Substitutions in a minibinder against a Micromonosporaceae protein

The target was a pyridoxamine 5'-phosphate oxidase N-terminal domain-containing protein from Micromonosporaceae.

Target sequence: MTTKRGARRGSPRRHRYRRLPQPDEQRPPDGHLTSRQPLSHEETQVTQPLHAEPLTSRQPGTPWSEAMERLGTADAYWLVTTGADARPHMVPVLAVLVDGTLHFATSGRSSKARNLAINPECVIAANAPSIDVVHGRATKVHRNDRLRDVAHAYAQKYDWHVTARDGALHDADGAPTAGPPPYDAYALTPTSAYGFATSEALSSTRWRRHDECDQ

Starting binder: DDDDDDELYKAFLFFAEAVLEFINEAREKKGKELLTQKEIAEIIFDVLLDYYGDSEDEELRKLLKKMKKRLKQ

A model of the two together, with the target as the first chain:
Amino acid sequence: MTTKRGARRGSPRRHRYRRLPQPDEQRPPDGHLTSRQPLSHEETQVTQPLHAEPLTSRQPGTPWSEAMERLGTADAYWLVTTGADARPHMVPVLAVLVDGTLHFATSGRSSKARNLAINPECVIAANAPSIDVVHGRATKVHRNDRLRDVAHAYAQKYDWHVTARDGALHDADGAPTAGPPPYDAYALTPTSAYGFATSEALSSTRWRRHDECDQ
Amino acid sequence: DDDDDDELYKAFLFFAEAVLEFINEAREKKGKELLTQKEIAEIIFDVLLDYYGDSEDEELRKLLKKMKKRLKQ
């Protein structure tokens, strides 16, 4: 006997993250994420590589550039923020790598947007081969040219189609988890990270800034 | 099977420790009582189980529950 009635009692929330990218037939062929401007000096001076420290003495740590590339390929991420009462808040987000910097978008009315307005420090975790957790600061992206780059990256990675205008992302199509528009986009400036080793050839690694005061 | 579960559990504890450091820094600034590693790990598992609890992926749900049970040992 087929139990079709019983198989449909569960919530289909997992479908929101398993949404596969659709062909990009509707995207204009401006798929290059070339910035007319590199990340500006006022928003991007902290994109310098973090220093890799292996957590075991026998194996090399993963270089930051390799770790960041792998981080960008994760399907989904967990964002940890704090509220005004320092209460932990952990929710899923979708994120994209733009010019070497991780970006994520969230509804401007979300709890995570409220939390980040009070405390921009956050943690993002991904199931990436060499980076599990990144601690950093989430800074809202206001420039429409930068938001167009973010929108393009979201379309390529998740088949999520948004329009950059008026300092935000609008007109969402295909976004299973984002909530109602408009969306704010944030750039994550990492300050430290930890990665779990995925092979015996590499060590679990800590990445942090070259700050002589911390040595 | 059990070896893979051990490595995944270790990776989870590594994640929980990094989150704990972040959260407790914020709590200290607010004068709040610090959380223990076990407390933050339980919060994380509760979020994961809530998020994936309606998943049709039975193996994922079983794995998360098994890992949470190990946390209490």

All structures and binding effects here were predicted rather than measured, so experiments might show otherwise.

E7S+A26L made predicted binding weaker than that of the starting design, which remained the current lead. In the binder's first helix, S7 only grazed target F196 and T198, while L26 kept alanine's contact with target T82 and added A86. The contacts did not explain the decline, and neither substitution could be blamed alone.

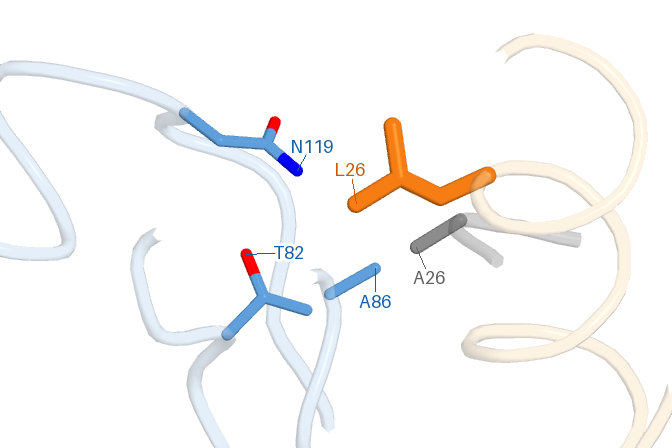
A26L beside target T82, A86 and N119, with the old side chain gray, the new one orange and target residues blue. Throughout, dashed lines are the polar contacts of just the one model drawn; the discussion ignores those that don't recur across predictions.

F15M was introduced into the first helix, and modelled binding declined. Phenylalanine had rested against target M90, A125 and V133, whereas methionine kept only A125 and the binder shifted. A broad ring probably covered this hydrophobic patch better than a flexible chain.

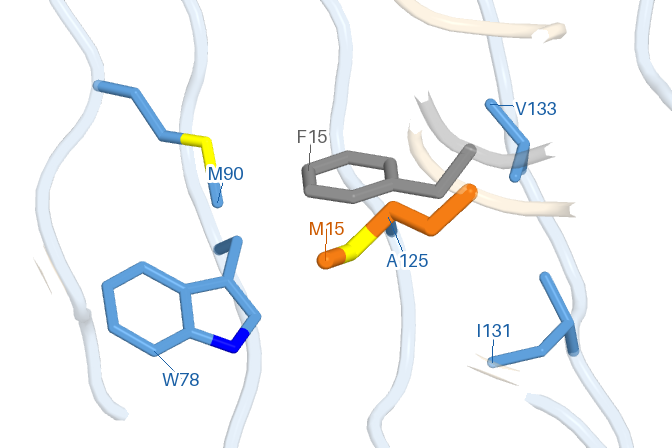
F15M with target W78, M90, A125, I131 and V133.

For predicted binding, A18I was neutral and was not kept. This first-helix residue retained target V133 and reached Y194, but binder K10 lost target F196, possibly offsetting the gain.

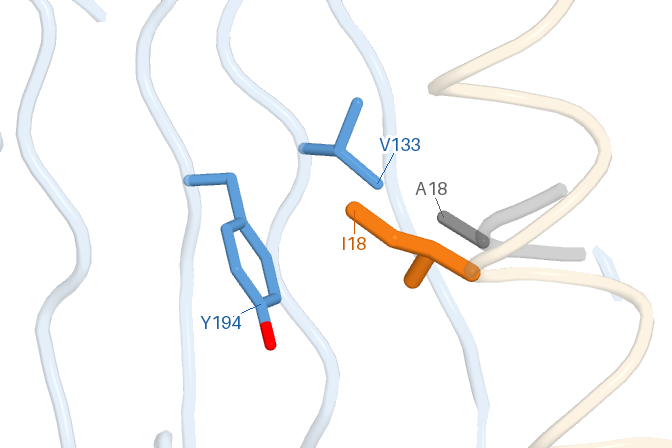
A18I with target V133 and Y194.

A18V appeared favorable to computed binding and gave the new lead. Where alanine had met only target V133, valine also met V123 and Y194. The binder resettled, bringing its I43 against target P88 and its L48 against target M90. A compact, branched side chain seemed to suit this hydrophobic spot.

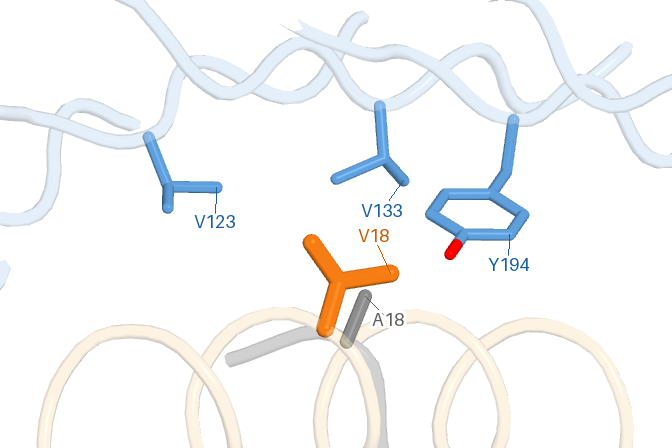
A18V with target V123, V133 and Y194.

The V18L+E21S variant's predicted affinity decreased sharply. Leucine lost target V123, and serine, a turn along the helix, gave up glutamate's glancing contact with target Y194. Several other contacts disappeared as the binder moved. Leucine may have fitted less well than valine, although its effect was not isolated.

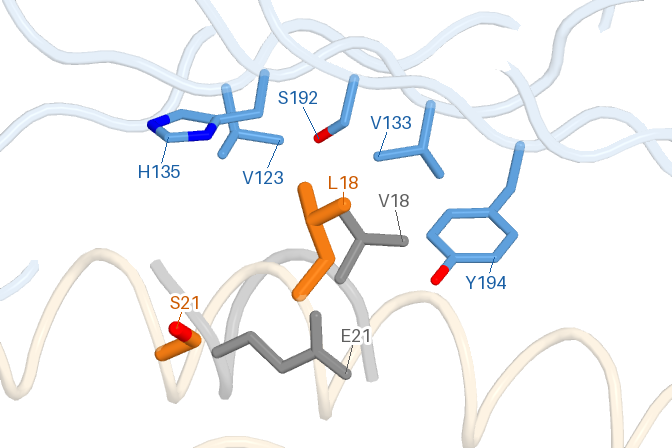
V18L+E21S with target V123, V133, H135, S192 and Y194.

Carrying D57I, the binder formed a modelled interaction that roughly matched the current lead's, so aspartate stayed. Neither residue at this loop position touched the target steadily, and the shifted binder traded some contacts for others.

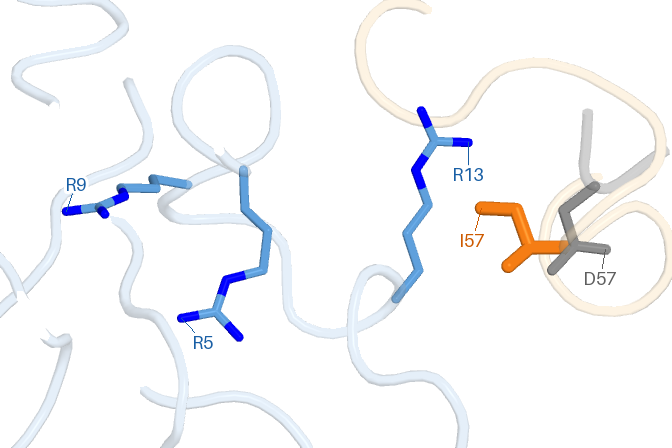
D57I with target R5, R9 and R13.

Y51F+Y52L made predicted binding much weaker. In the second helix, Y51 had hydrogen-bonded to the backbone of target H15 and lain against W78 and P92. Phenylalanine, which lacks the hydroxyl, kept target W78 and gained R16 but lost the bond and P92. Binder position 52 also lost its contact with target W78, so either substitution could have mattered.

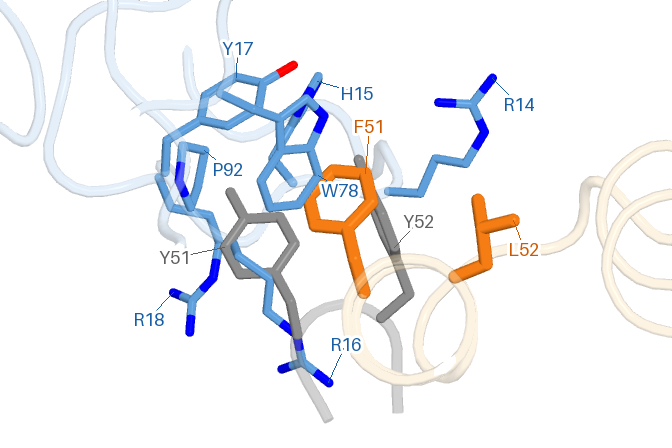
Y51F+Y52L with target H15, R16, W78 and P92.

When E56G was introduced, the computed outcome was a decline in binding. This loop position had no stable target contact before or after, yet binder F14 lost target L55 and binder I43 lost target P88. Glycine may have loosened the loop, with effects farther away.

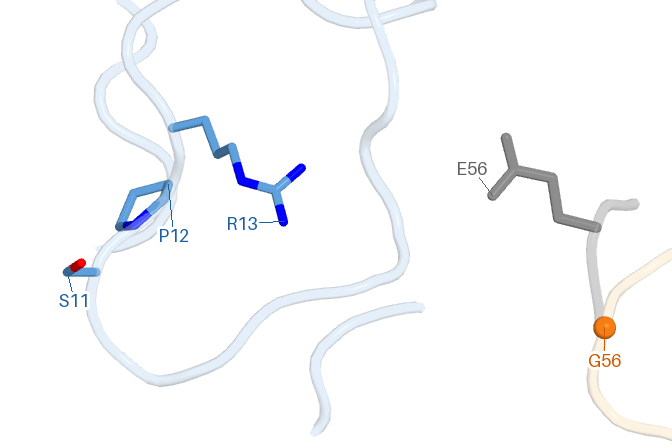
E56G with target S11, P12 and R13.

As far as predicted binding went, V18F+E59F was strongly detrimental. F18 kept valine's partners and spread onto target V134, H135, S192 and A193, while position 59, in the third helix, stayed out of contact. Meanwhile binder K10, F22 and I43 lost target F196, H135 and P88, respectively. The bulky ring may have won its contacts by displacing the rest of the interface.

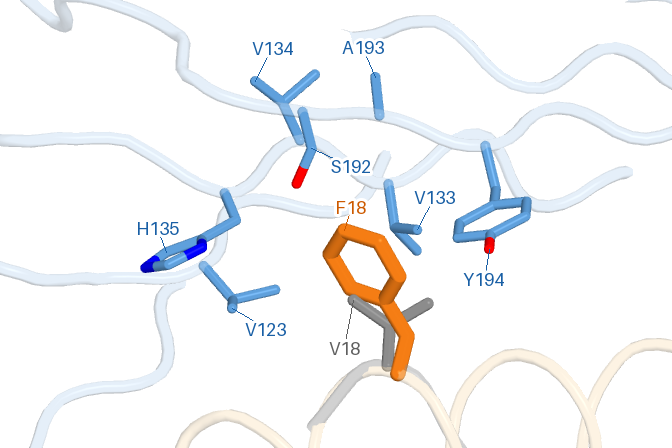
V18F with target V123, V133, H135 and Y194.

Placed in the current lead, I23F seemed highly unfavorable to modelled binding. Isoleucine, in the first helix, had nestled against target T82 and P88. With phenylalanine, the binder could not be placed reliably, so crowding by the ring was only a plausible explanation.

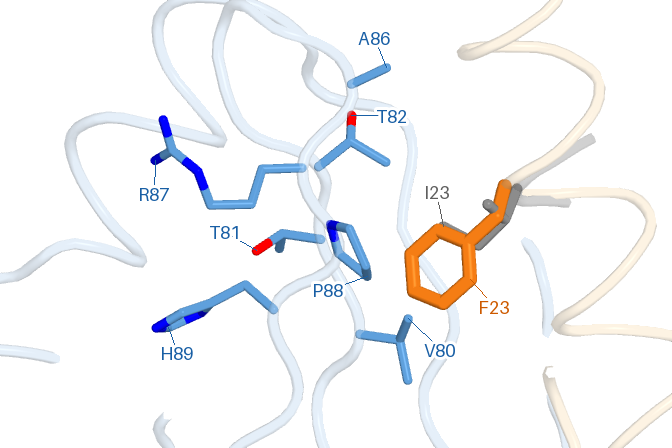
I23F with target V80, T82, A86 and P88.

The E25G variant's predicted affinity increased, and it became the current lead. Binder E25, in the first helix, had sat near target E121, putting negative charges close together. Glycine made no lasting contact, and the binder shifted. Since glycine usually destabilizes helices, relief of repulsion was a likely source of the gain.

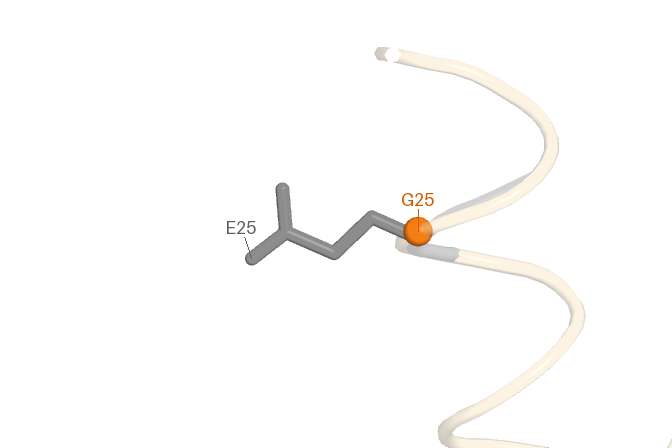
E25G, with the old binder laid onto the new pose and no target residue near enough to draw.

With K32E, the binder formed a weaker predicted interaction than the current lead. This loop lysine had leaned on target D85 and A86, whereas glutamate only brushed D85, and binder F15 lost target V123. A negative side chain was probably unwelcome beside the aspartate.

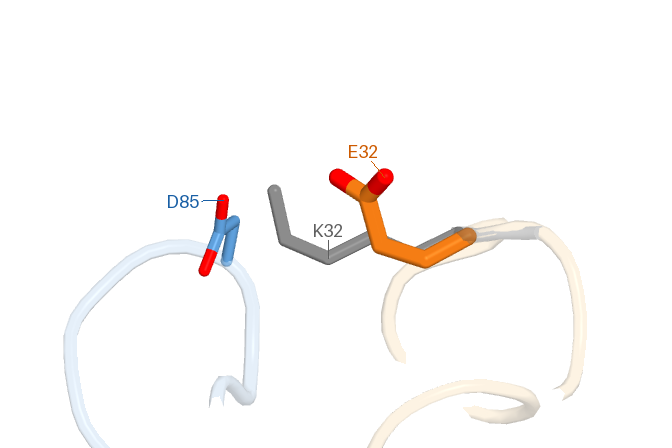
K32E beside target D85, with the old binder laid onto the new pose.

G25E+V47I made computed binding much weaker. In the second helix, I47 kept valine's contact with target M90 but lost W78, and binder K32 lost target A86. The restored E25 had no steady partner, though the earlier benefit of removing it made it a suspect.

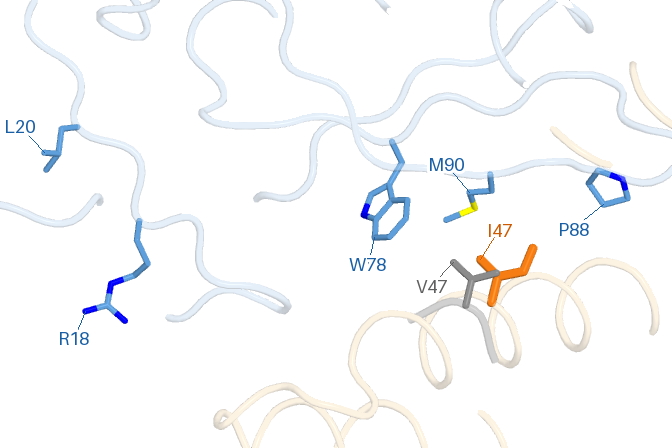
V47I with target R18, L20, W78, P88 and M90.

V47T was introduced with essentially no change in predicted binding and was not retained. Threonine resembles valine in shape and preserved the contacts with target W78 and M90 despite its hydroxyl, although binder F22 lost target H135.

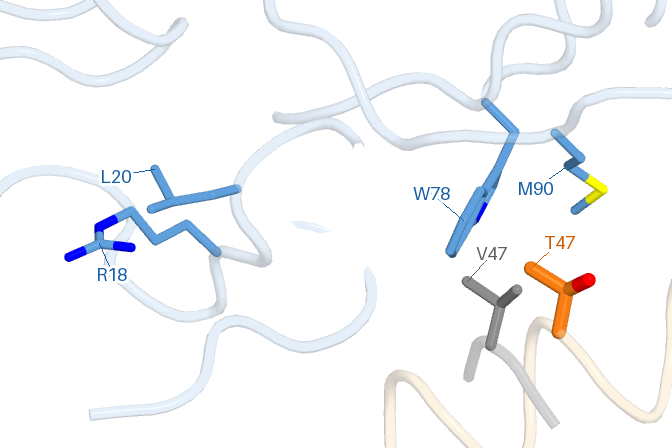
V47T with target R18, L20, W78 and M90.

For modelled binding, V47I alone was neutral, so valine stayed. Isoleucine again kept target M90 and lost W78, evidently at little cost. This pointed to G25E, alone or in combination, as the cause of the earlier pair's large decline.

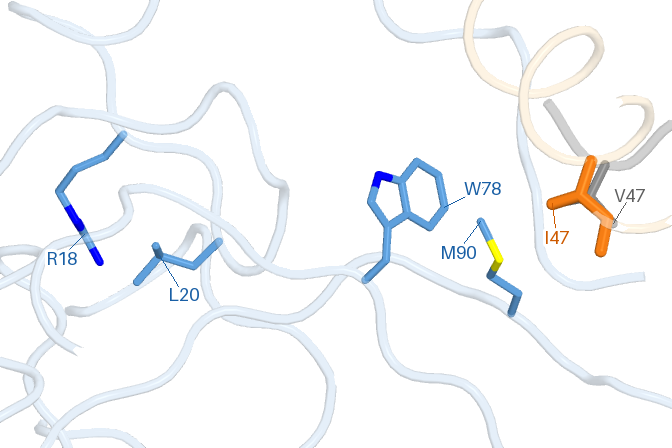
V47I with target R18, L20, W78 and M90.

A26G+K32F appeared very unfavorable to predicted binding. Binder A26 had only skimmed target T82, A86 and N119, while binder K32 had rested on target D85 and A86. The variant had no dependable bound structure. A loosened helix or the loss of lysine beside aspartate might have contributed.

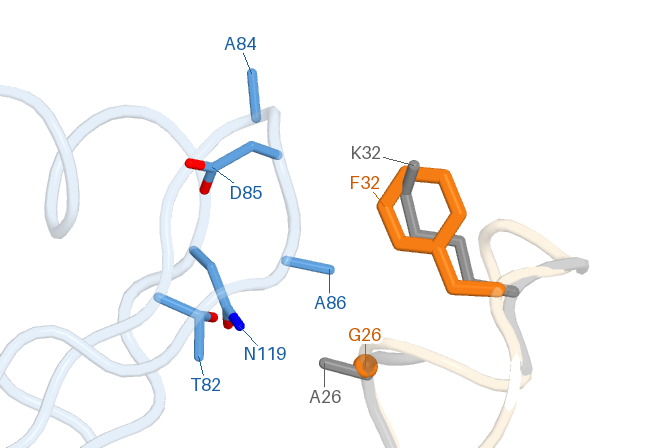
A26G+K32F with target T82, A84, D85, A86 and N119.

The L48M+Y51H variant's expected affinity was maintained, and the current lead stood. In the second helix, methionine preserved leucine's contacts with target W78 and M90, and histidine preserved tyrosine's with W78 and P92. A hydrophobic chain and a polar ring apparently served as adequate replacements.

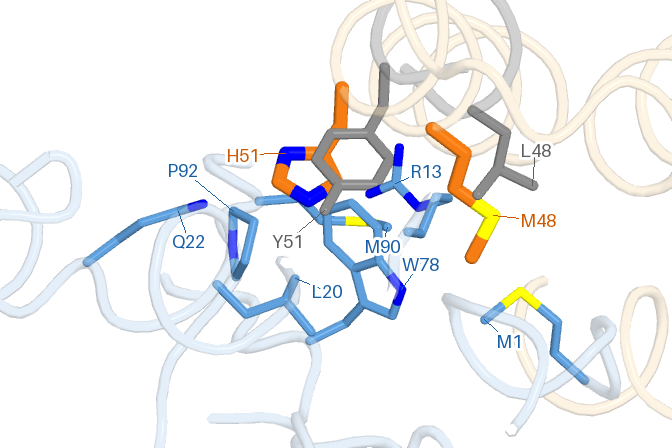
L48M+Y51H with target W78, M90 and P92.

Carrying F14G+L35Y, the binder formed a stronger predicted interaction than the current lead, and both substitutions were kept. G14, in the first helix, only grazed target F196, where phenylalanine had rested, while loop residue Y35 settled against target P88, which leucine had scarcely reached. As the binder shifted, its E7 met target S199 and the like-charged E200, its F15 lost target V80 and V123, and its K32 lost target A86. Either substitution, or their combination, could have produced the gain.

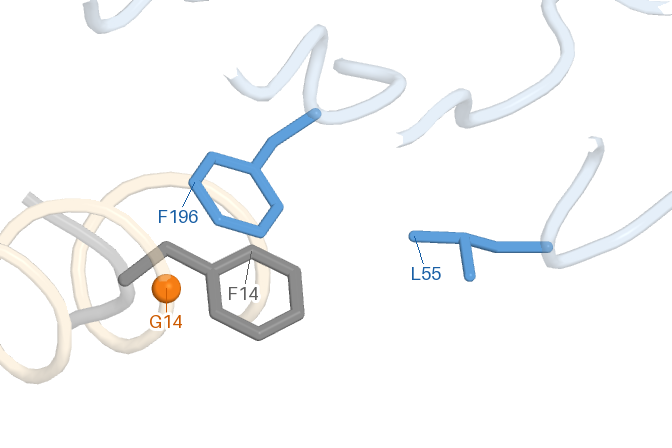
F14G with target L55 and F196.

The best design overall carried F14G+A18V+E25G+L35Y. It was predicted to bind far better than the start, with a confidently modelled interface.

Final binder: DDDDDDELYKAFLGFAEVVLEFINGAREKKGKELYTQKEIAEIIFDVLLDYYGDSEDEELRKLLKKMKKRLKQ

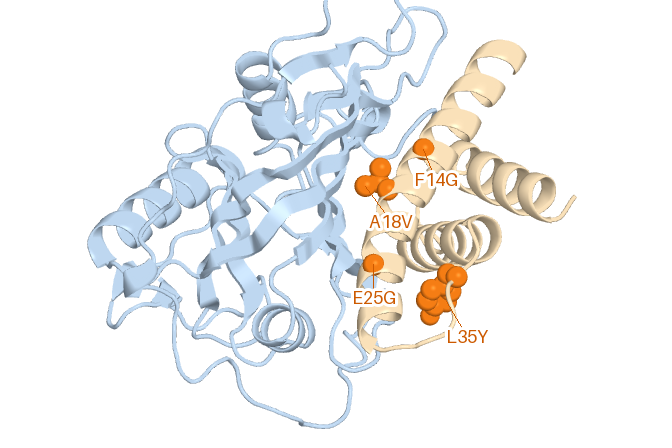
The final complex, with the target pale blue, the binder pale orange and side chains that differ from the start as orange spheres.

The predictions favored a hydrophobic first-helix face against the target's strands. Binder position 15 did better with phenylalanine than methionine against target M90, A125 and V133. Position 18 did best with valine against target V123, V133 and Y194, and position 23 preferred isoleucine to phenylalanine beside target T82 and P88. Binder F22, never varied, covered a broad patch including target V80, V123 and H135.

Around target W78, M90 and P92, the models accepted valine, threonine or isoleucine at binder position 47, and either leucine with tyrosine or methionine with histidine at 48 and 51. They favored binder G14 and Y35 as a pair, with the tyrosine on target P88, along with glycine at 25 and lysine at 32. They argued against Y51F+Y52L, glycine at loop position 56 and, less certainly, leucine or phenylalanine at 18. They also favored keeping glutamate out of binder positions 25 and 32, near the target's acidic E121 and D85.